# Side-chain substitutions in a minibinder against a Streptomyces tryptophan-rich sensory protein

Target, the tryptophan-rich sensory protein from Streptomyces (possibly a single domain of it): MGAARRIQKRLGRRGSILAGIGTMELVYGLQVVIDPRYGVVRGVGVLTHLRPMPWWGVLWMLCGAAALVLAFEPKPKWDRWGFAAAWVPMEIWSLANLVAWLSGDFHQAWTSAVTWGVWAYIVTAINRWPEYYVRGNEYGA

Starting design, a 68-residue minibinder: SPGIEALIAFMNRLLDEAIATASRQPLDDLGPGAPEEARAEAMRKITLKEEKAKIGHKIIRAHITTIL

Predicted complex (target, then binder):
């Protein structure tokens, strides 16, 4: 049995999704800190007037790390904060691209605004799915 | 809850600052010699964008309260 399967057995379905999103946010945040992609920077350029772009990359990484840690939390109260942490950077990216599109700064920003907005919505929708299953692979209604 | 309201306030502040930044650039670009009609139009656009921010505040609150 591989390490990935042992991790999945400990997480459950909600926790596995949250861990995946948290990992993605850590990786994306690291990329933003080290060497932001030029297209992403243009669509979120308004954010650099508030803080340097590496600051936003650190925000992604902190939110991703929080999501990963809270993915292992058995209590629903705390795993909801994990989903909130995962939601924050996605929603910020969606809003920044939307502002860029509406203000005329970047006409193609609407595609990125939709992409990140859909992911933020998916996180919200998944968070409201009932957890019918007991951790450890038991399924009940 | 203090934690939930803090997150809402943080996101609302970010949205407000992003809109303000994007809105003020056209006004600042007009310069001192611009006609008064151009300044009034730029100011009207800022006011309209601030009204759109209220919709964003409602959406942010709805998402956060749905998550938490």
């Amino acid at each position: 049995m591989g390490a990935a399967r042992r991790i999945q057995k400990r997480l459950g379905r909600r926790g596995s999704i949250l861990a995946g999103i948290g990992t993605m946010e850590l990786v994306y945040g690291l990329q933003v800190v080290i060497d932001p992609r030029y297209g992403v920077v243009r669509g979120v350029g308004v954010l650099t007037h508030l803080r340097p772009m590496p600051w936003w990359g650190v925000l992604w990484m902190l939110c991703g790390a929080a999501a990963l840690v809270l993915a292992f939390e058995p209590k629903p109260k705390w795993d909801r904060w994990g989903f909130a942490a995962a939601w924050v950077p996605m929603e910020i990216w969606s809003l920044a691209n939307l502002v860029a599109w509406l203000s005329g700064d970047f006409h193609q920003a609407w595609t990125s605004a939709v992409t990140w907005g859909v992911w933020a919505y998916i996180v919200t929708a998944i968070n409201r799915w009932p957890e019918y299953y007991v951790r450890g692979n038991e399924y009940g209604a | 809850s203090p934690g939930i309201e803090a997150l809402i306030a943080f996101m609302n502040r970010l949205l407000d600052e992003a809109i303000a930044t994007a809105s003020r650039q056209p006004l600042d670009d007009l310069g001192p010699g611009a006609p008064e009609e151009a300044r009034a139009e730029a100011m009207r656009k800022i006011t309209l964008k601030e009204e759109k921010a209220k919709i964003g505040h409602k959406i942010i609150r709805a998402h956060i309260t749905t998550i938490l």

The binder laid two helices against a helical, largely hydrophobic site. On its first helix, M11 touched target W87, E91 and I92, and L14 touched target W56 and I92, while E17, A18 and T21 covered a patch formed by target V46, H49 and L50. On its second helix, H63, I64 and I67 gathered around target W87. The backbone of its C-terminal residues formed hydrogen bonds with target R80, N127 and R128.

Every structure and binding outcome described here was predicted computationally, and none was measured. Each variant was made from, and compared with, the current lead, meaning the best design up to that point.

## F10Y

F10, on the binder's first helix, only grazed target I92. Its substitution with tyrosine was predicted to diminish binding, and the starting design remained the lead. The variant could not be placed reliably on the target, so its contacts were unknown. The added hydroxyl may have been poorly suited to nonpolar surroundings.

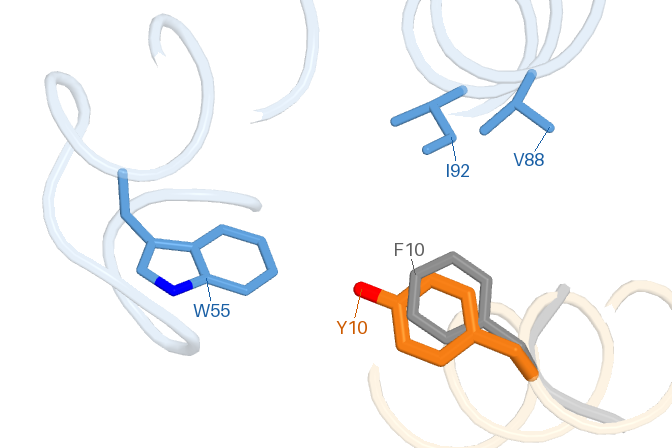
F10Y laid onto the earlier design's pose, with the old side chain in gray, the new one in orange, and target W55, V88 and I92 in blue. Dashes in these pictures mark polar contacts in a single prediction; the text counts only contacts that most of the models share.

## A18M

Methionine replaced A18, a small first-helix residue that rested on target V46. Predicted affinity increased greatly, and the variant became the current lead. M18 kept the V46 contact and also reached target L47, L95 and A96. The long, flexible side chain probably filled a hydrophobic space between target helices that alanine had left empty. Farther away, binder I67 gained a contact with target V123 and lost its backbone hydrogen bond to target N127.

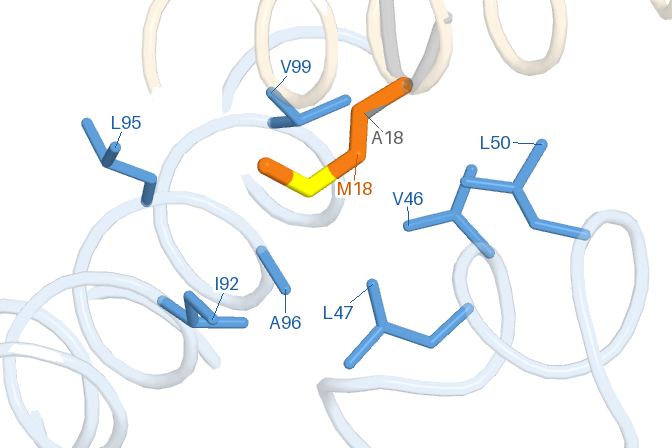
A18M among target V46, L47, L95 and A96.

## I19V and K49M

These substitutions changed I19 on the first helix, which brushed target V99, and K49 on the second, which lay against target S103. Together they were predicted to boost binding, and both were carried forward.

V19 still only brushed V99, whereas M49 touched target L102 as well as S103. Binder L48 also met L102, and binder I67 recovered its hydrogen bond to target N127, although the contacts of I67 with target V123 and of binder T66 with target T124 were lost. Better nonpolar coverage of L102 was a plausible cause, but neither substitution was tested alone.

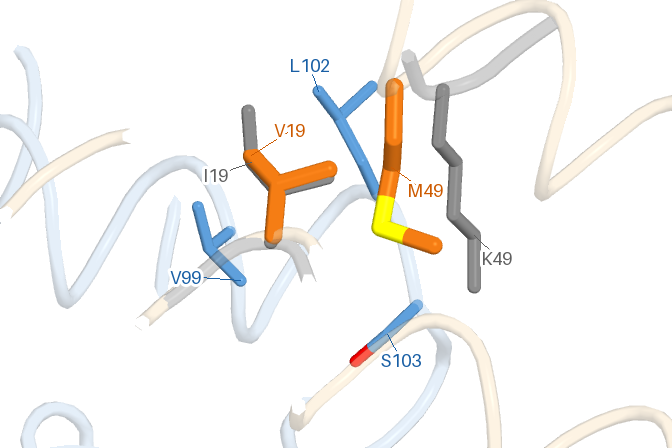
K49M and I19V with target V99, L102 and S103.

## P26L

P26, on the first helix, had no lasting contact with the target. With leucine in its place, predicted affinity increased, and P26L joined the current lead. L26 settled against target S103, as did binder K45, and binder I60 met target L95. Leucine may have helped through its own packing or by steadying the helix, since it supplies the backbone amide hydrogen that proline lacks.

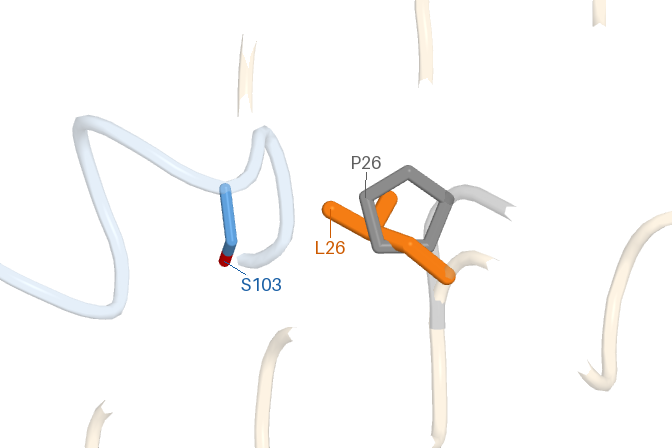
P26L beside target S103.

## D28E and H57K

Neither D28 on the first helix nor H57 on the second touched the target consistently. Changing them to glutamate and lysine left predicted binding about the same, and the lead was retained. The new side chains also made no steady contact, which probably explained the lack of effect.

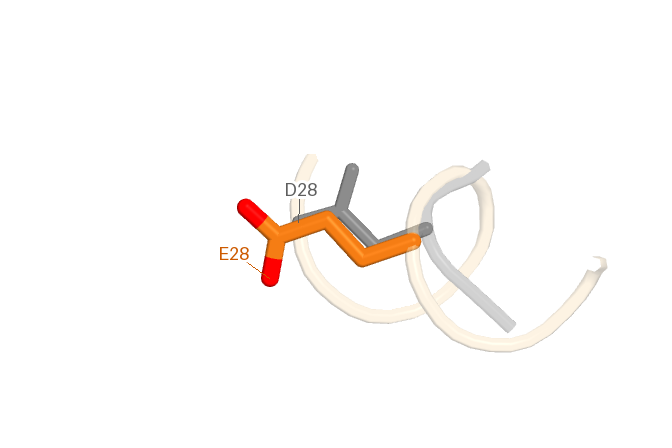
D28E, with no target residue near enough to be drawn.

## L68E

The binder's terminal loop residue, L68, lay against target R80, W81 and A84. Glutamate here was predicted to diminish binding and was not kept. E68 made a backbone hydrogen bond to R80 but gave up the leucine's packing, and binder I67 lost target F83. New contacts from binder I4, L7 and H63 to target W81, W87 and E91, respectively, evidently did not compensate. Nonpolar contact seemed to count for more than placing an acid near the arginine.

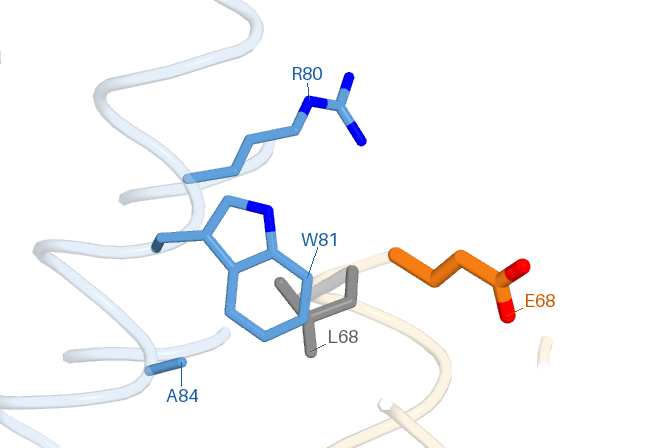
L68E with target R80, W81 and A84.

## Q25E

In the current lead, first-helix Q25 leaned on target H49 and formed a hydrogen bond with it. Predicted affinity was essentially unchanged with glutamate, so the lead kept glutamine. E25 preserved both interactions, as its similar shape and ability to accept hydrogen bonds would suggest. Binder I60 lost its contact with target L95 at no evident cost.

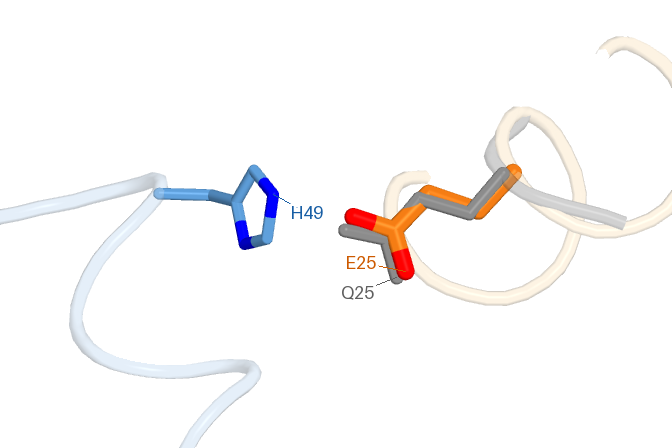
Q25E next to target H49.

## L68K

Lysine was next placed at the terminus, where L68 covered target R80, W81 and A84. Predicted affinity decreased, and leucine stayed. K68 merely skimmed R80. Binder I67 gained that arginine but lost target F83 and W87, while binder L7 picked up W87. Because both charges fared worse at position 68, the likely common cause was the loss of hydrophobic packing.

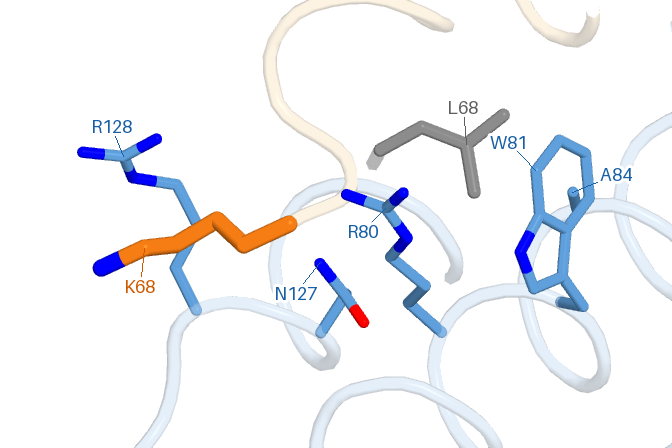
L68K with target R80, W81, A84, N127 and R128.

## L27R and I64L

Arginine replaced first-helix L27, which had no persistent target contact, and leucine replaced second-helix I64, which rested on target W87. The pair made no appreciable difference to predicted binding and was not adopted. R27 found no partner, and L64 still rested on W87, suggesting that either aliphatic isomer could cover the ring. Binder L7 gained target V88, and binder I60 lost target L95.

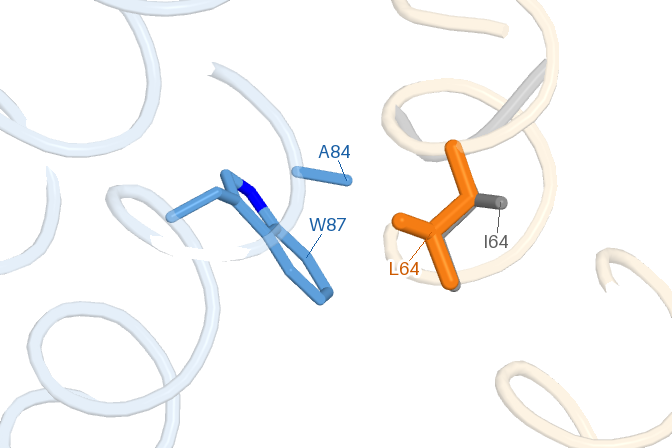
I64L near target A84 and W87.

## L15V and I64Y

This variant shortened L15, a first-helix contact of target L95, and enlarged I64, a second-helix contact of target W87. Predicted affinity decreased sharply, leaving the lead unchanged.

V15 still touched L95, and Y64 lay against target A84 and W87, with a hydrogen bond to the A84 backbone. Binder I4 gained target W81, and binder H63 formed a hydrogen bond with target T124. However, binder M11, I60 and H63 lost target W87, L95 and Y121, respectively. The bulky tyrosine may have disturbed its neighbours, or valine, which favors helices less than leucine, may have weakened the first helix. The two effects could not be separated.

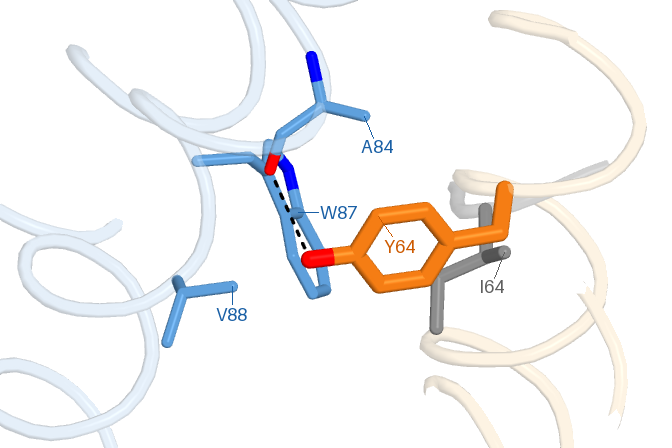
I64Y with target A84, W87 and V88.

## L14Y

L14, on the first helix, touched target W56 and I92. Tyrosine was predicted neither to boost nor to diminish binding noticeably, and it was not retained. Y14 kept W56, exchanged I92 for target L50 and formed a hydrogen bond with target R51, while binder I60 lost target L95. The gains and losses may have roughly cancelled.

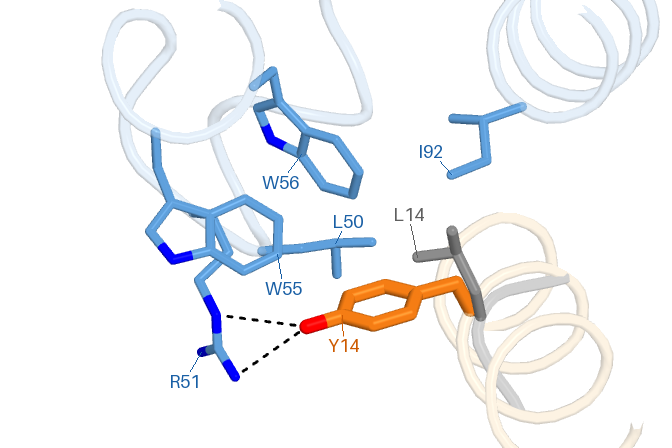
L14Y among target L50, R51, W56 and I92.

## K45I

Second-helix K45, which lay against target S103, was changed to isoleucine. Predicted affinity held steady, and the lead stood. I45 made only glancing contact with target L102 and S103, and binder I60 and H63 lost target L95 and Y121. The lysine's contact therefore appeared to contribute little.

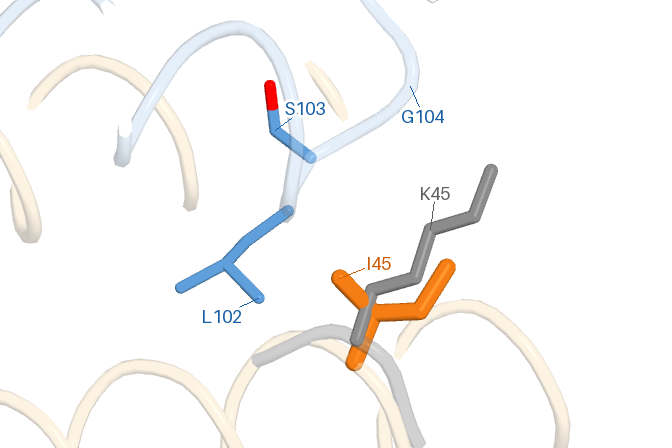
K45I near target L102, S103 and G104.

## K45Y and I67L

Tyrosine replaced K45, next to target S103, and leucine replaced I67. At the end of the second helix, I67 had touched target F83, A84, W87 and T124, with a backbone hydrogen bond to target N127. The combination was predicted to diminish binding and was set aside.

Y45 only grazed target L102, and binder H63 lost target Y121. L67 kept all of the isoleucine's interactions and added packing on target V123 and N127. The contacts did not readily explain the result, since K45I had tolerated similar losses, and neither substitution could be singled out.

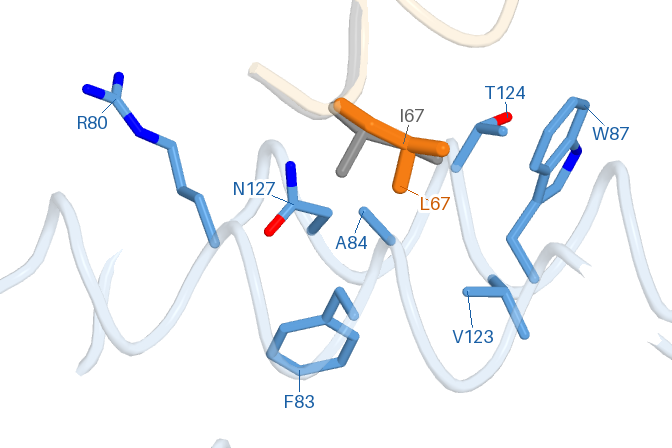
I67L among target F83, A84, W87, V123, T124 and N127.

## L48R

L48, on the second helix, rested on target L102. Substituting arginine left predicted affinity much as it was, and the lead kept leucine. R48 still touched L102, probably through the nonpolar stretch of its side chain, and binder T66 gained a backbone hydrogen bond to target N127.

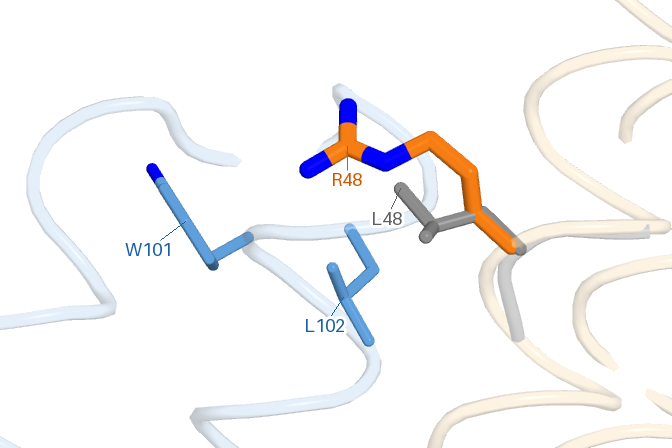
L48R beside target W101 and L102.

## L7F and E17R

Both substitutions fell on the first helix, where L7 lightly brushed target W81, A84 and V88, and E17 lay on target L50. No clear change in binding was predicted, and neither was carried forward. F7 made firmer contact, with target W87 and V88, and R17 kept L50 but brought its positive charge close to target R51. Binder M11 and I60 lost target I92 and L95. Added packing may have been offset by repulsion and these losses, or each change may have mattered little.

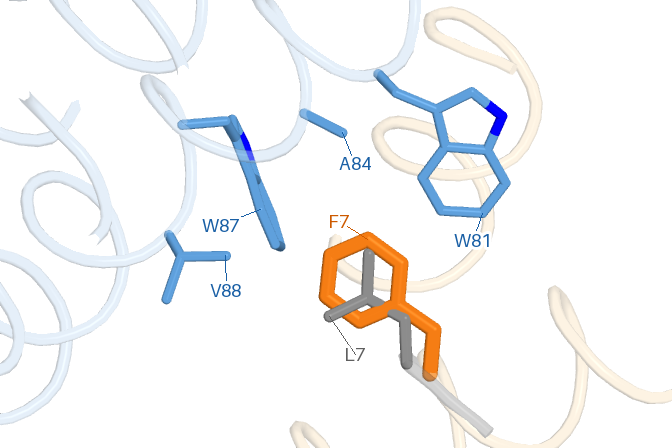
L7F with target W81, A84, W87 and V88.

## L7K

Binder L7, with its faint contacts to target W81, A84 and V88, was then changed to lysine. Predicted affinity decreased, so the lead was unaltered. K7 lay against W81, and binder H63 lost target Y121. As phenylalanine had been tolerated alongside E17R, the likely difficulty was the cost of holding a charge beside a nonpolar surface.

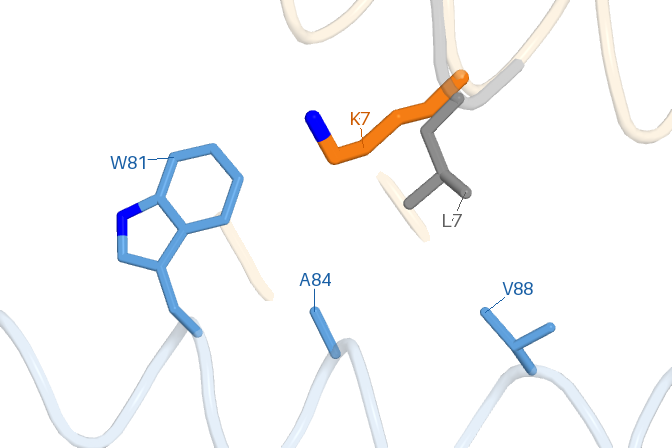
L7K near target W81, A84 and V88.

## L48G and I67F

On the second helix, glycine replaced L48, a contact of target L102, and phenylalanine replaced I67, which sat among target F83, A84, W87 and T124. These substitutions were predicted to diminish binding and were not kept.

G48 had no lasting target contact, while F67 retained the isoleucine's interactions and added packing on target V123 and N127. Binder I60 and H63 lost target L95 and Y121. Glycine may have uncovered L102 and loosened the helix, but a poor fit of the larger ring could not be excluded.

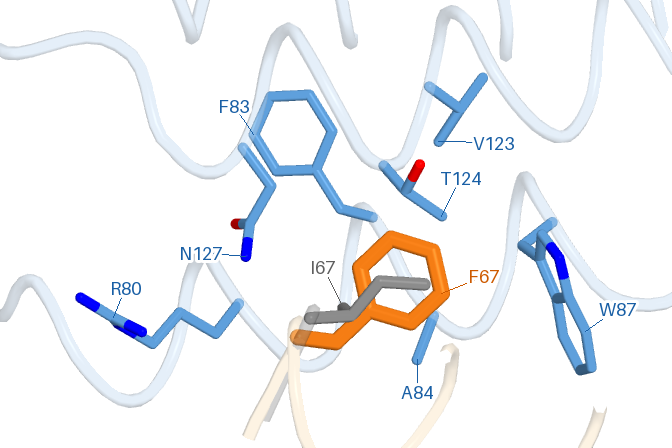
I67F among target F83, A84, W87, V123, T124 and N127.

## M11V

First-helix M11 spanned target W87, E91 and I92. With valine there, predicted affinity stayed about level, and the lead kept methionine. V11 touched only W87, and binder I60 lost target L95. The methionine's reach to E91 and I92 was apparently dispensable.

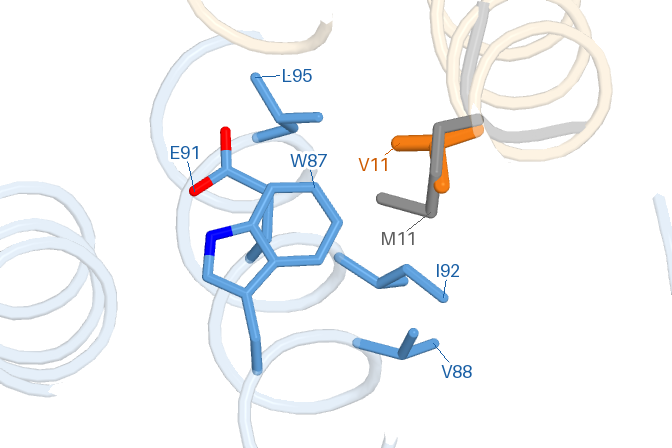
M11V with target W87, E91 and I92.

## Q25N and L48R

Asparagine replaced binder Q25, the hydrogen-bonding partner of target H49, and arginine again replaced binder L48 beside target L102. Predicted binding was comparable to that of the current lead, which was retained. R48 kept L102, but the shorter N25 lost the hydrogen bond and scarcely reached H49. Since L48R alone had also been neutral, that hydrogen bond probably added little.

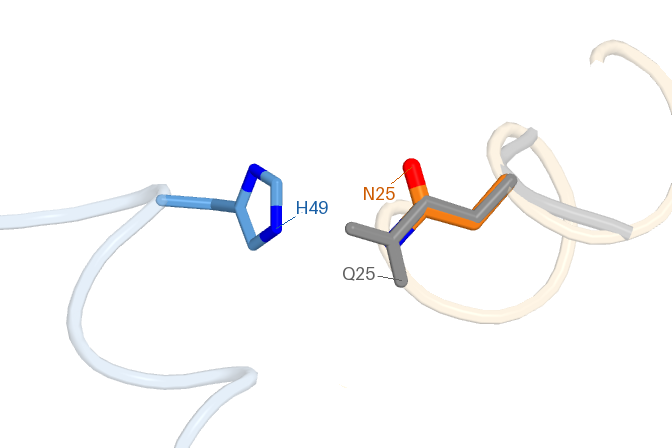
Q25N next to target H49.

## The resulting design and the preferences of the site

The best design overall carried A18M, I19V, P26L and K49M: SPGIEALIAFMNRLLDEMVATASRQLLDDLGPGAPEEARAEAMRKITLMEEKAKIGHKIIRAHITTIL

Its predicted affinity was far higher than that of the starting design, and its interface was modelled with confidence.

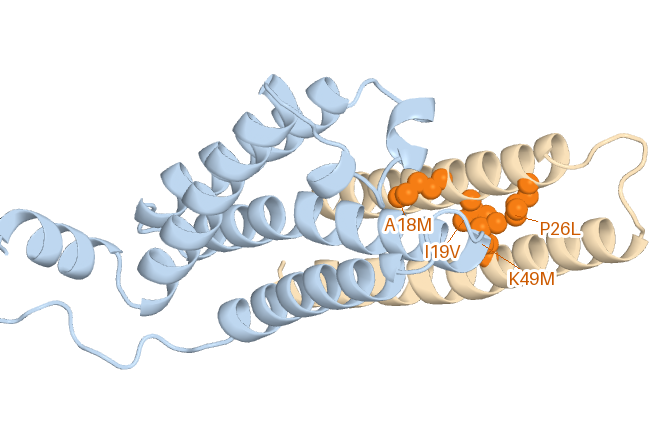
The whole final complex, with the target in pale blue, the binder in pale orange and the side chains that differ from the start as orange spheres.

The predictions favored broad hydrophobic coverage of the target's helices. The clearest preference was for a long nonpolar side chain, methionine, at binder position 18, bridging target V46, L47, L95 and A96. Near target L102 and S103, they favored leucine at binder position 26 and methionine at 49, the latter tested only with I19V. At the other end of the site, binder M11, I60, H63, I64 and I67 surrounded target W87, and a terminal leucine was preferred against target R80, W81 and A84.

Binder positions 11, 14, 25, 45 and 48 each accepted a different side chain with little predicted effect, and added hydrogen bonds were no guarantee of improvement. The predictions disfavored either charge at position 68, lysine at 7 and tyrosine at 10. They also disfavored K45Y with I67L, L48G with I67F and, most strongly, L15V with I64Y. Although those pairs were not separated, the cautious reading was to keep leucine at 15, an aliphatic residue at 64, isoleucine at 67 and a side chain at 48 long enough to reach target L102.